Antibody recognition of the quinol monooxygenase YgiN

The binder covered a surface near the C-terminus of YgiN from Flavobacteriaceae, formed by one face of a helix, the following loop and a short strand. It was an antibody Fv, made of VH and VL domains.

Target sequence: MEKVIIAQISVQASKTEAFLKLAKTMVAQSNAEAGCLQYRLLNEVDKETEFLFHEKYVNAEAIEIHNASEHFLDFVKNITPLLAKEPIIEVF

Starting design: VH: EVQLVESGGGLVQPGGSLRLSCAASGFTSNFYQLHWVRQAPGKGLEWVAYIYVILKETDYADSVKGRFTISADTSKNTAYLQMNSLRAEDTAVYYCSRPLFVDGNRPALEYWGQGTLVTVSS VL: DIQMTQSPSSLSASVGDRVTITCRASQAIDDKLAWYQQKPGKAPKLLIYAADNLQSGVPSRFSGSGSGTDFTLTISSLQPEDFATYYCQSYDSSYTFGQGTKVEIK

Predicted starting complex, target first:
């Protein structure tokens, strides 16, 4: 059963350029996963520091593979010091 | 609203083992650290360990390295402190705590549980 | 490991007094210092983070200052509810607490 993830990310005002560099690589690497159907990064209109990942996976196992991947773990580690707030993550 | 509730404290003999639990609620992701801090009766605060839950990244105070193991079960929103080879000097109230989310450089501890007492005595 | 030394270990003061507590780190920690208040039988409460940032819900009579190795917590006008033990903590490279400062009613 297909799964959708919405991740809301708030970035510190001075850190958006650093975040975007890492996030663009993450988008590319996530879209290369066999179980990832869609991985998009969006920015909220007129809110430079507010981002949304819209992700779609073939099933829950594909999410587990994504969450265990080296590119996911590296991304989380490198963006943590850039965040302004705890991310809000919802799975549908 | 964030809530942390410790459990599993009790009386144990030297050389024994005990597992503490920290049940967490009110979090919106696994992007948080969870810490254990202890306080011996009549003494100050001593940091024990942390886990960054999403990465399962851990660190320990030298006084407990090799004896204590911190872990998390994200399906239950619960962290654990497995304490082995307990000594009299491990007697303390054990608090679980979550830092402010300000960066990844071990930020200040904003949320605290009520604590659970561990007594190591013959 | 970083060692944190608080001064004084205890003090007696009256309601309305200005109280100053100092904390010295054994090496520079930039602004990565927190202050906590603890009352008997209770968990610690965060007062100040990043040396001088007041935590939400903490009264404005509390303030922090300093950077590097020398830090100060100030209570501008002591209130009855402020009698407690205060701890500083480094969170640069390690999570070391100071030994505490007990503030008692005179």
């Amino acid at each position: 059963m297909e799964k959708v993830i919405i991740a809301q990310i708030s970035v510190q005002a001075s850190k958006t350029e650093a975040f975007l560099k890492l996030a663009k690589t993450m988008v590319a690497q996530s879209n290369a996963e066999a179980g990832c159907l869609q991985y998009r990064l969006l920015n909220e209109v007129d809110k430079e520091t507010e981002f949304l990942f819209h992700e779609k996976y073939v099933n829950a196992e594909a999410i587990e593979i994504h969450n265990a991947s080296e590119h996911f773990l590296d991304f989380v580690k490198n963006i943590t010091p850039l965040l302004a707030k705890e991310p809000i993550i919802e799975v549908f | 609203e964030v809530q942390l509730v410790e459990s599993g404290g009790g009386l144990v003999q030297p050389g024994g083992s005990l597992r503490l639990s920290c049940a967490a609620s009110g979090f919106t992701s696994n992007f948080y650290q969870l810490h254990w801090v202890r306080q011996a009766p009549g003494k100050g605060l001593e940091w024990v360990a942390y886990i960054y839950v999403i990465l399962k990244e851990t660190d320990y105070a030298d006084s407990v390295k090799g004896r204590f193991t911190i872990s998390a079960d994200t399906s239950k929103n619960t962290a654990y402190l497995q304490m082995n080879s307990l000594r009299a000097e491990d007697t303390a109230v054990y608090y679980c705590s979550r830092p402010l989310f300000v960066d990844g450089n071990r930020p200040a501890l904003e949320y605290w549980g009520q604590g659970t007492l561990v007594t190591v005595s013959s | 490991d970083i060692q944190m030394t608080q001064s004084p270990s205890s003090l007696s003061a009256s309601v309305g007094d200005r109280v100053t507590i100092t904390c010295r780190a054994s090496q520079a920690i930039d602004d990565k210092l927190a202050w906590y208040q603890q009352k008997p039988g209770k968990a610690p409460k965060l007062l100040i983070y990043a040396a001088d940032n007041l935590q939400s819900g903490v009264p404005s009579r509390f303030s922090g200052s300093g950077s590097g190795t020398d830090f100060t917590l100030t209570i501008s006008s002591l209130q009855p509810e402020d009698f407690a033990t205060y701890y500083c903590q480094s969170y640069d490279s390690s999570y070391t607490f100071g030994q505490g400062t007990k503030v008692e009613i005179k």

All structures and changes in binding were computed, and none was measured. Numbering runs sequentially along each chain, not by an antibody convention. Binder residues are marked VH, and unmarked residues belong to the target. Each variant was compared with the template, the best design up to that point.

1. The first variant had leucine in place of VH Tyr52, which hydrogen-bonded to and lay against Thr80, and aspartate in place of VH Gly104, which grazed Thr80 and Pro81. Interaction with the target was predicted to be strongly disfavoured. No reliable pose emerged, although the missing hydroxyl or a charge beside the helix may have been responsible.

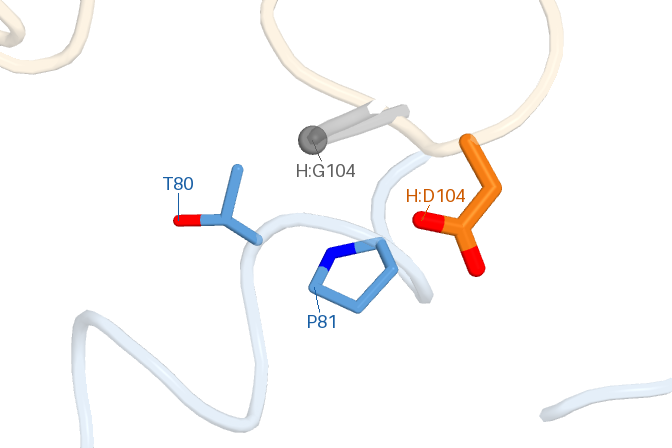
Aspartate in place of VH Gly104, overlaid on the template's pose near Thr80 and Pro81, with old side chains gray, new ones orange and target residues blue. The close-ups each come from a single predicted structure, whose polar contacts are dashed; the text counts only contacts that most of the models share.

2. Glutamine stood in place of VH Phe101, which rested on the loop from Leu83 to Glu86, and glutamate in place of VH Asp103, which brushed Pro81. Following these substitutions, the modelled binding was far weaker. The complex could not be placed with confidence, perhaps because the loop had lost its aromatic cover.

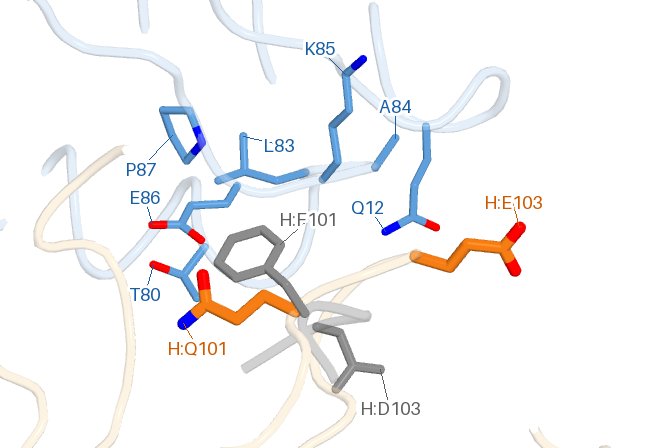
Glutamine at VH 101 and glutamate at VH 103, with target residues including Leu83 to Pro87.

3. Valine was put in place of VH Phe31, which lay against Val76, Leu83, Pro87 and Ile89, and alanine in place of VH Gly104. The upshot was much worse predicted binding. The pose was uncertain; valine was plausibly too short to span that nonpolar patch.

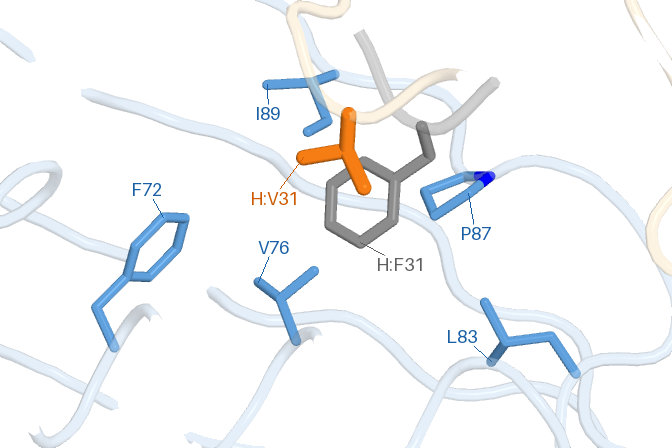
Valine in place of VH Phe31, with Phe72, Val76, Leu83, Pro87 and Ile89.

4. This variant carried lysine in place of VH Arg98, the salt-bridge partner of Glu86, and tryptophan in place of VH Phe101, on the target loop. Interaction was predicted to be favoured, and it became the template. Lysine kept the salt bridge, while tryptophan gave up Ala84 but reached Thr80 and Pro87. The broader ring may have helped offset the loss of hydrogen bonds from the VH Thr28 and VH Ser29 backbones to Glu86.

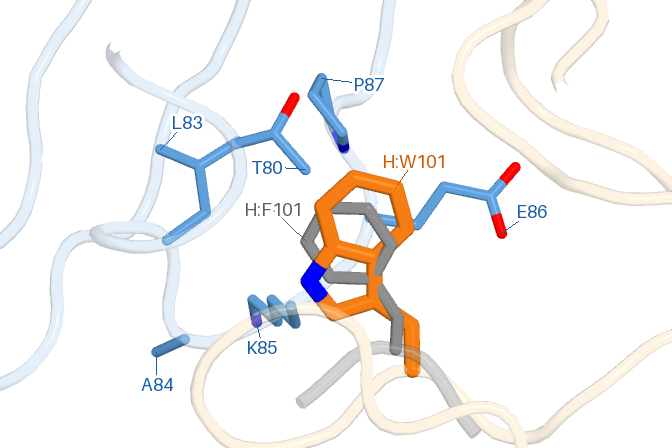
Tryptophan in place of VH Phe101, with Thr80 and Leu83 to Pro87.

5. Alanine stood in place of VH Ser29, which hydrogen-bonded to the Pro87 backbone and touched Ile89, and phenylalanine in place of VH Ile54, which met Phe72 and Val76. The Fv was then expected to bind far more weakly. No dependable pose was found, leaving both a lost hydroxyl and crowding at the helix as possible causes.

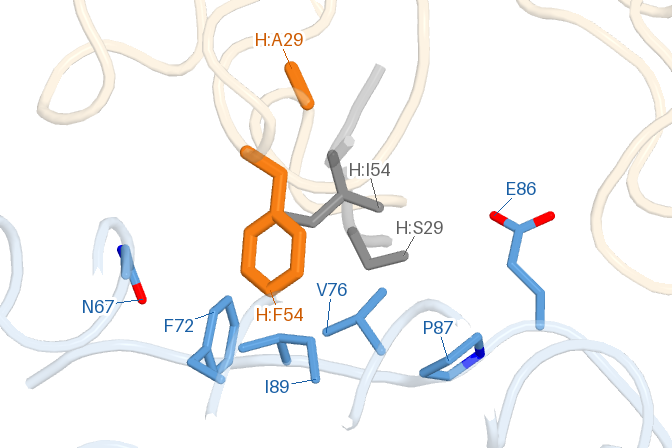
Alanine at VH 29 and phenylalanine at VH 54, with target residues including Phe72, Val76, Pro87 and Ile89.

6. Phenylalanine returned in place of VH Trp101, which stretched from Thr80 to Pro87, and also appeared in place of VH Asp103, which skimmed Gln12, Leu83 and Ala84. The computed result was worse binding. The smaller ring at VH 101 missed Thr80 and Pro87, and VH Phe103 only grazed Pro81 and Leu83, suggesting little compensation for the lost coverage.

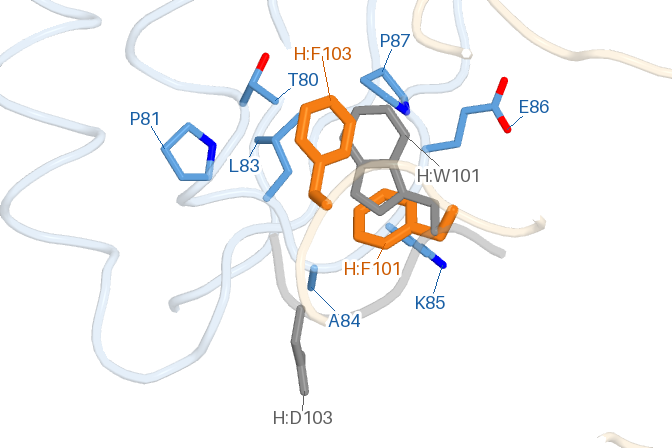
Phenylalanine at VH 101 and VH 103, with Thr80, Pro81 and Leu83 to Pro87.

7. Alanine was placed at VH Ile54, against Phe72 and Val76, and serine at VH Gly104, which now shared a backbone hydrogen bond with Leu83. In the model, interaction was strongly disfavoured. Alanine scarcely reached Leu73 and Val76, and serine held no stable contact, so grip on both helix and loop had probably loosened.

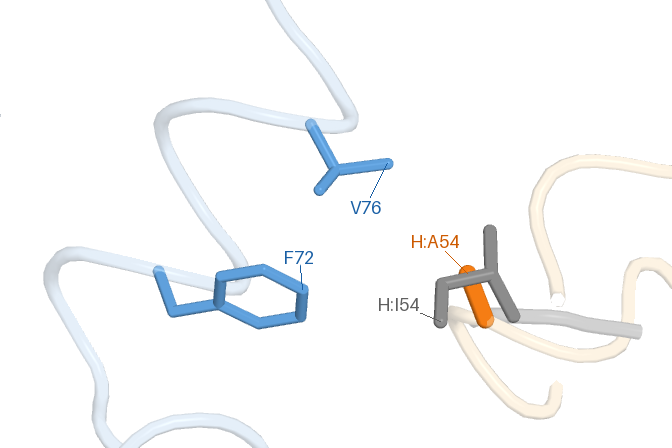
Alanine in place of VH Ile54, with Phe72 and Val76.

8. This variant had tyrosine in place of VH Phe31, then touching Val76, Pro87 and Ile89, and alanine in place of VH Leu55, which covered Leu73, Val76 and Lys77. Predicted binding became far weaker. Tyrosine kept the same partners, but alanine retained only Lys77. Although VH Tyr52 gained Val76, uncovering the helix was a likely cost, as was a hydroxyl in nonpolar surroundings.

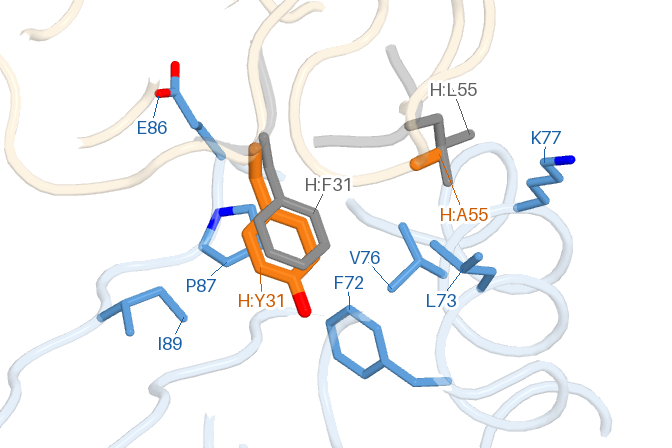
Tyrosine at VH 31 and alanine at VH 55, with target residues including Leu73, Val76, Lys77 and Pro87.

9. Tyrosine stood in place of VH Ser29, beside Pro87 and Ile89, and arginine in place of VH Glu57, which had bridged to Lys77 at the start but now only brushed it. The variant was modelled as binding much worse. Its pose was unresolved; bulk at the strand or a positive charge near Lys77 could have interfered.

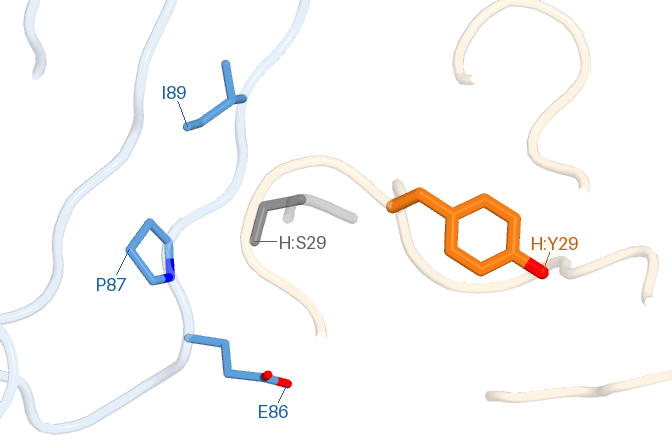
Tyrosine in place of VH Ser29, with Glu86, Pro87 and Ile89.

10. Serine was put in place of VH Thr28, which bonded to the Pro87 and Ile89 backbones and touched Ile88. Tryptophan replaced VH Phe31, on Val76, Pro87 and Ile89, and aspartate replaced VH Pro107, which had no stable contact. Interaction was predicted to be strongly favoured, and the variant became the template. Serine preserved threonine's contacts, aspartate made none that lasted, and tryptophan traded Ile89 for Ile79 and Leu83. VH Trp101 also gained a hydrogen bond to the Leu83 backbone. Fuller packing between helix and loop seemed a likely cause, though no substitution was isolated.

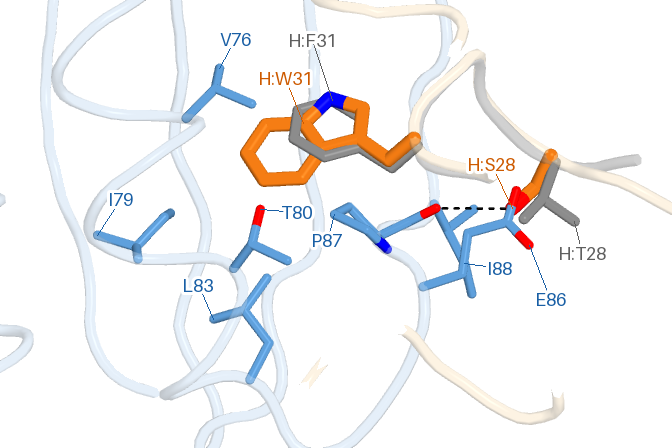
Serine at VH 28 and tryptophan at VH 31, with target residues including Val76, Ile79, Leu83 and Pro87.

11. Isoleucine stood in place of VH Phe27, which grazed Glu86, and asparagine in place of VH Pro99, which lacked a steady partner. Following these substitutions, the Fv was predicted to bind far more strongly, and both were carried forward. Neither new residue held a target contact, but VH Ser28 gained a hydrogen bond to Glu86. The contacts hardly explained so large a gain; the binder's loops may have settled differently.

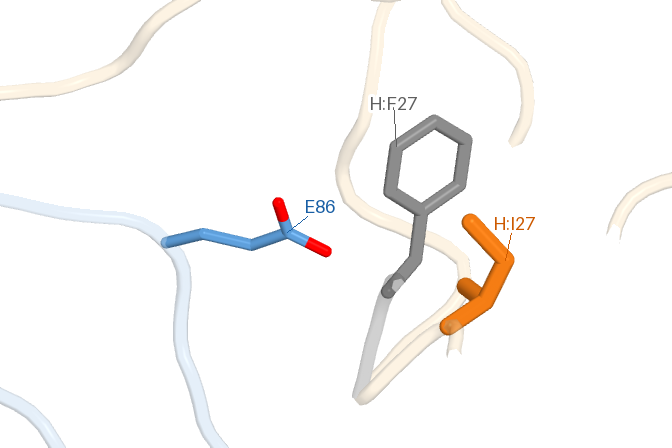
Isoleucine in place of VH Phe27, with Glu86.

12. Glutamine replaced both VH Ser29, now bonded to Glu86 and the Pro87 backbone, and VH Ile54, on the helix. Leucine replaced VH Gly104, now backbone-bonded to Ala84. Computed binding was far worse. VH Gln54 still met Phe72 and Val76, but VH Gln29 lost the Pro87 bond and leucine exchanged Ala84 for Gln12. VH Ser28 lost its hold on Glu86, Pro87 and Ile88, suggesting a disturbed fit along the strand.

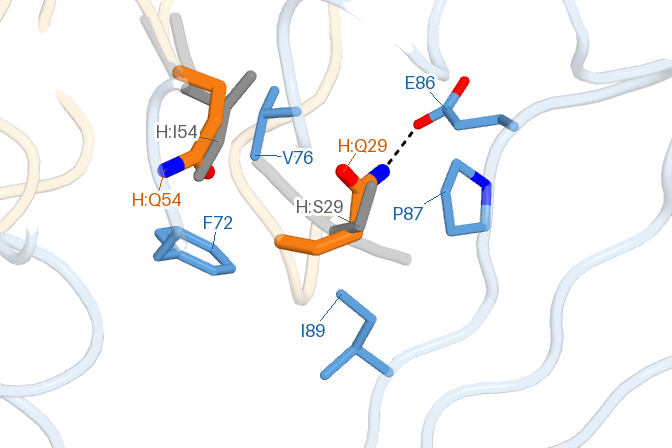
Glutamine at VH 29 and VH 54, with Phe72, Val76, Glu86, Pro87 and Ile89.

13. This variant had phenylalanine in place of VH Ser29, glycine in place of VH Tyr52 and valine in place of VH Ile54, residues that had held Glu86 and Pro87, Thr80, and Phe72 and Val76, respectively. Interaction was predicted to be heavily disfavoured. No trustworthy pose resulted, conceivably because several anchors were disturbed together.

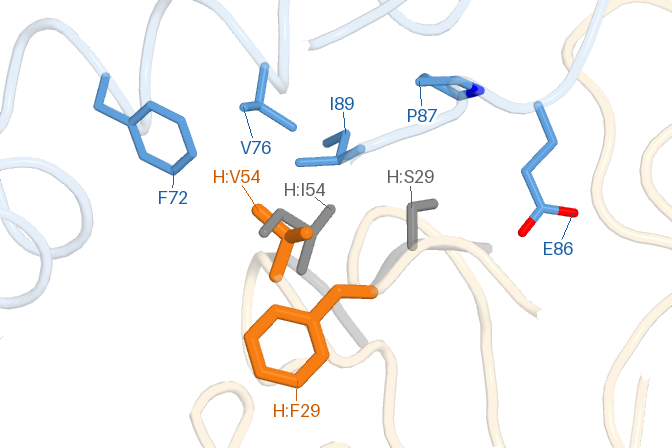
Phenylalanine at VH 29 and valine at VH 54, with Phe72, Val76, Glu86, Pro87 and Ile89.

14. Arginine stood in place of VH Trp31, on Val76, Ile79, Leu83 and Pro87; lysine in place of VH Tyr32, which skimmed Glu86; and asparagine in place of VH Asp103, backbone-bonded to Ala84. Expected binding was much weaker. Asparagine kept that bond and added Gln12, and lysine still only skimmed Glu86. Arginine shifted to Phe72, Pro87 and Ile89, while VH Ser28 and VH Ser29 lost hydrogen bonds. A charged chain probably suited the nonpolar patch poorly.

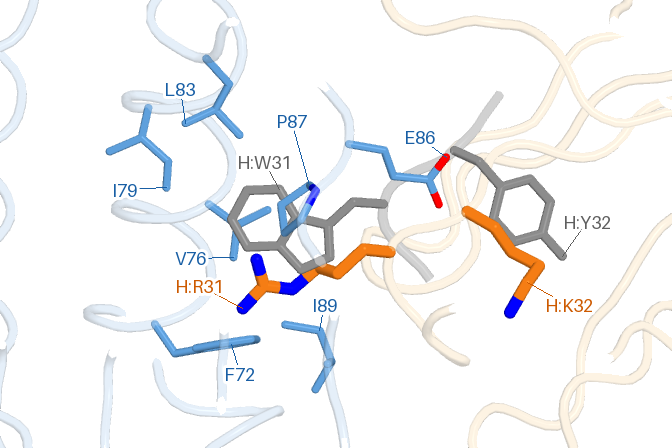
Arginine at VH 31 and lysine at VH 32, with target residues including Val76, Ile79, Leu83 and Glu86.

15. Proline was put in place of VH Glu57, near Lys77; arginine in place of VH Val102, which brushed Ala84; and serine in place of VH Asp103, backbone-bonded to Ala84. The prediction was for far worse binding. Without a reliable pose, the cause remained open.

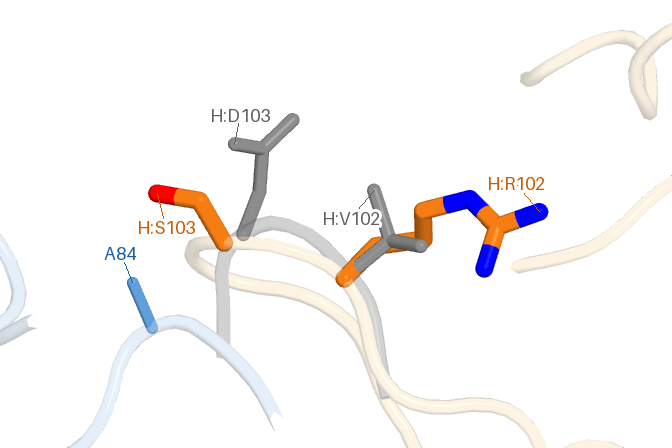
Arginine at VH 102 and serine at VH 103, overlaid on the template's pose beside Ala84.

16. Aspartate stood in place of VH Ser29, a hydrogen-bond partner of Glu86 and Pro87, and lysine in place of VH Ile54, on Phe72 and Val76. Modelled interaction was disfavoured. Lysine kept both helix contacts, but aspartate lost the hydrogen bonds and set a negative charge beside Glu86. Repulsion may explain why VH Ser28 also released Glu86, Pro87 and Ile88.

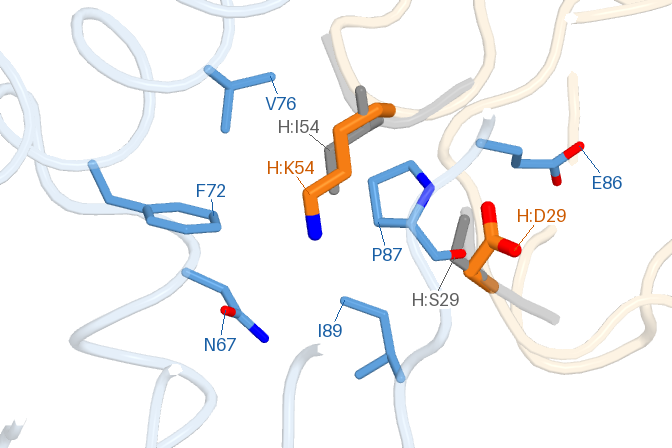
Aspartate at VH 29 and lysine at VH 54, with target residues including Phe72, Val76 and Glu86.

17. Valine replaced VH Tyr52 and methionine replaced VH Arg106, both on Thr80, while tryptophan replaced VH Asp103, beside Ala84. Predicted binding fell sharply. Methionine kept Thr80, and tryptophan kept the Ala84 bond and added Gln12, but valine had no lasting contact. VH Ile54 lost Val76, and VH Ser28 and VH Ser29 lost hydrogen bonds. Extra packing elsewhere apparently could not make up for these losses.

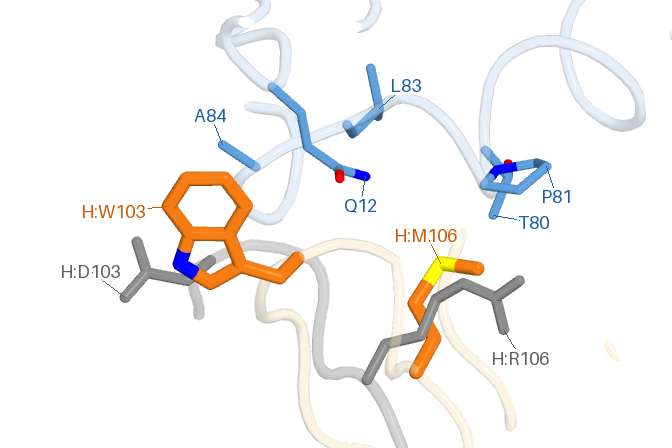
Tryptophan at VH 103 and methionine at VH 106, with Gln12, Thr80, Pro81, Leu83 and Ala84.

18. Lysine stood in place of VH Glu57, which grazed Lys77, and arginine returned in place of VH Lys98, paired with Glu86. The variant was computed to bind far worse. Arginine kept the salt bridge, and VH Lys57 had no steady contact. The contacts did not explain the drop, though repulsion from Lys77 was possible.

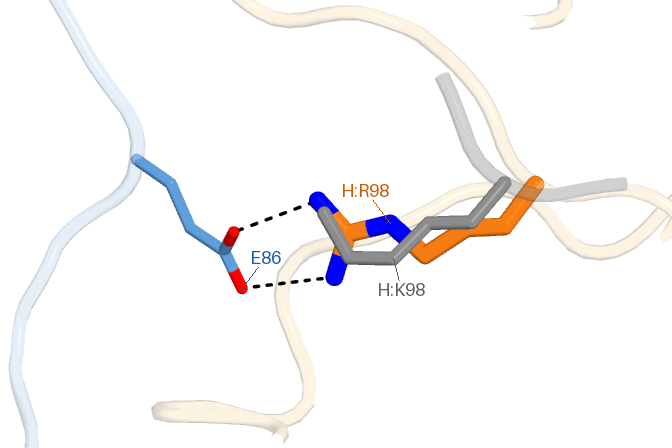
Arginine in place of VH Lys98, with Glu86.

The best design was variant 11, predicted to bind far better than the start, through a confidently modelled interface. It carried VH Ile27, VH Ser28, VH Trp31, VH Lys98, VH Asn99, VH Trp101 and VH Asp107, with VL unchanged.

Final design: VH: EVQLVESGGGLVQPGGSLRLSCAASGISSNWYQLHWVRQAPGKGLEWVAYIYVILKETDYADSVKGRFTISADTSKNTAYLQMNSLRAEDTAVYYCSKNLWVDGNRDALEYWGQGTLVTVSS VL: DIQMTQSPSSLSASVGDRVTITCRASQAIDDKLAWYQQKPGKAPKLLIYAADNLQSGVPSRFSGSGSGTDFTLTISSLQPEDFATYYCQSYDSSYTFGQGTKVEIK

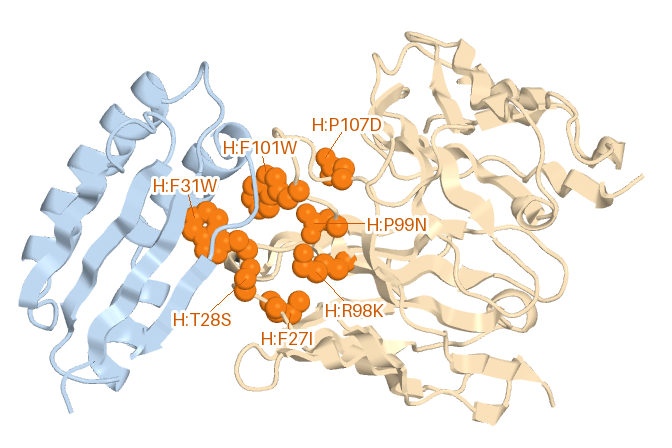
The final complex, with the target pale blue, the binder pale orange and side chains that differ from the start as orange spheres.

The predictions favoured two broad aromatic anchors: tryptophan at VH 31, over Val76, Ile79, Leu83 and Pro87, and tryptophan at VH 101, along the target loop. Glu86 and the adjoining strand were best met by serines at VH 28 and VH 29, with lysine at VH 98 supplying a salt bridge. On the helix, the favoured designs kept VH Tyr52 bonded to Thr80 and aliphatic side chains at VH 54 and VH 55. They also kept VH Asp103 and VH Gly104 for backbone bonds to Ala84.

Features to avoid, as judged from predictions on combined substitutions, were bulk or negative charge at VH 29, small or charged residues on the nonpolar patches, positive charge near Lys77, and replacement of VH Tyr52 or VH Gly104.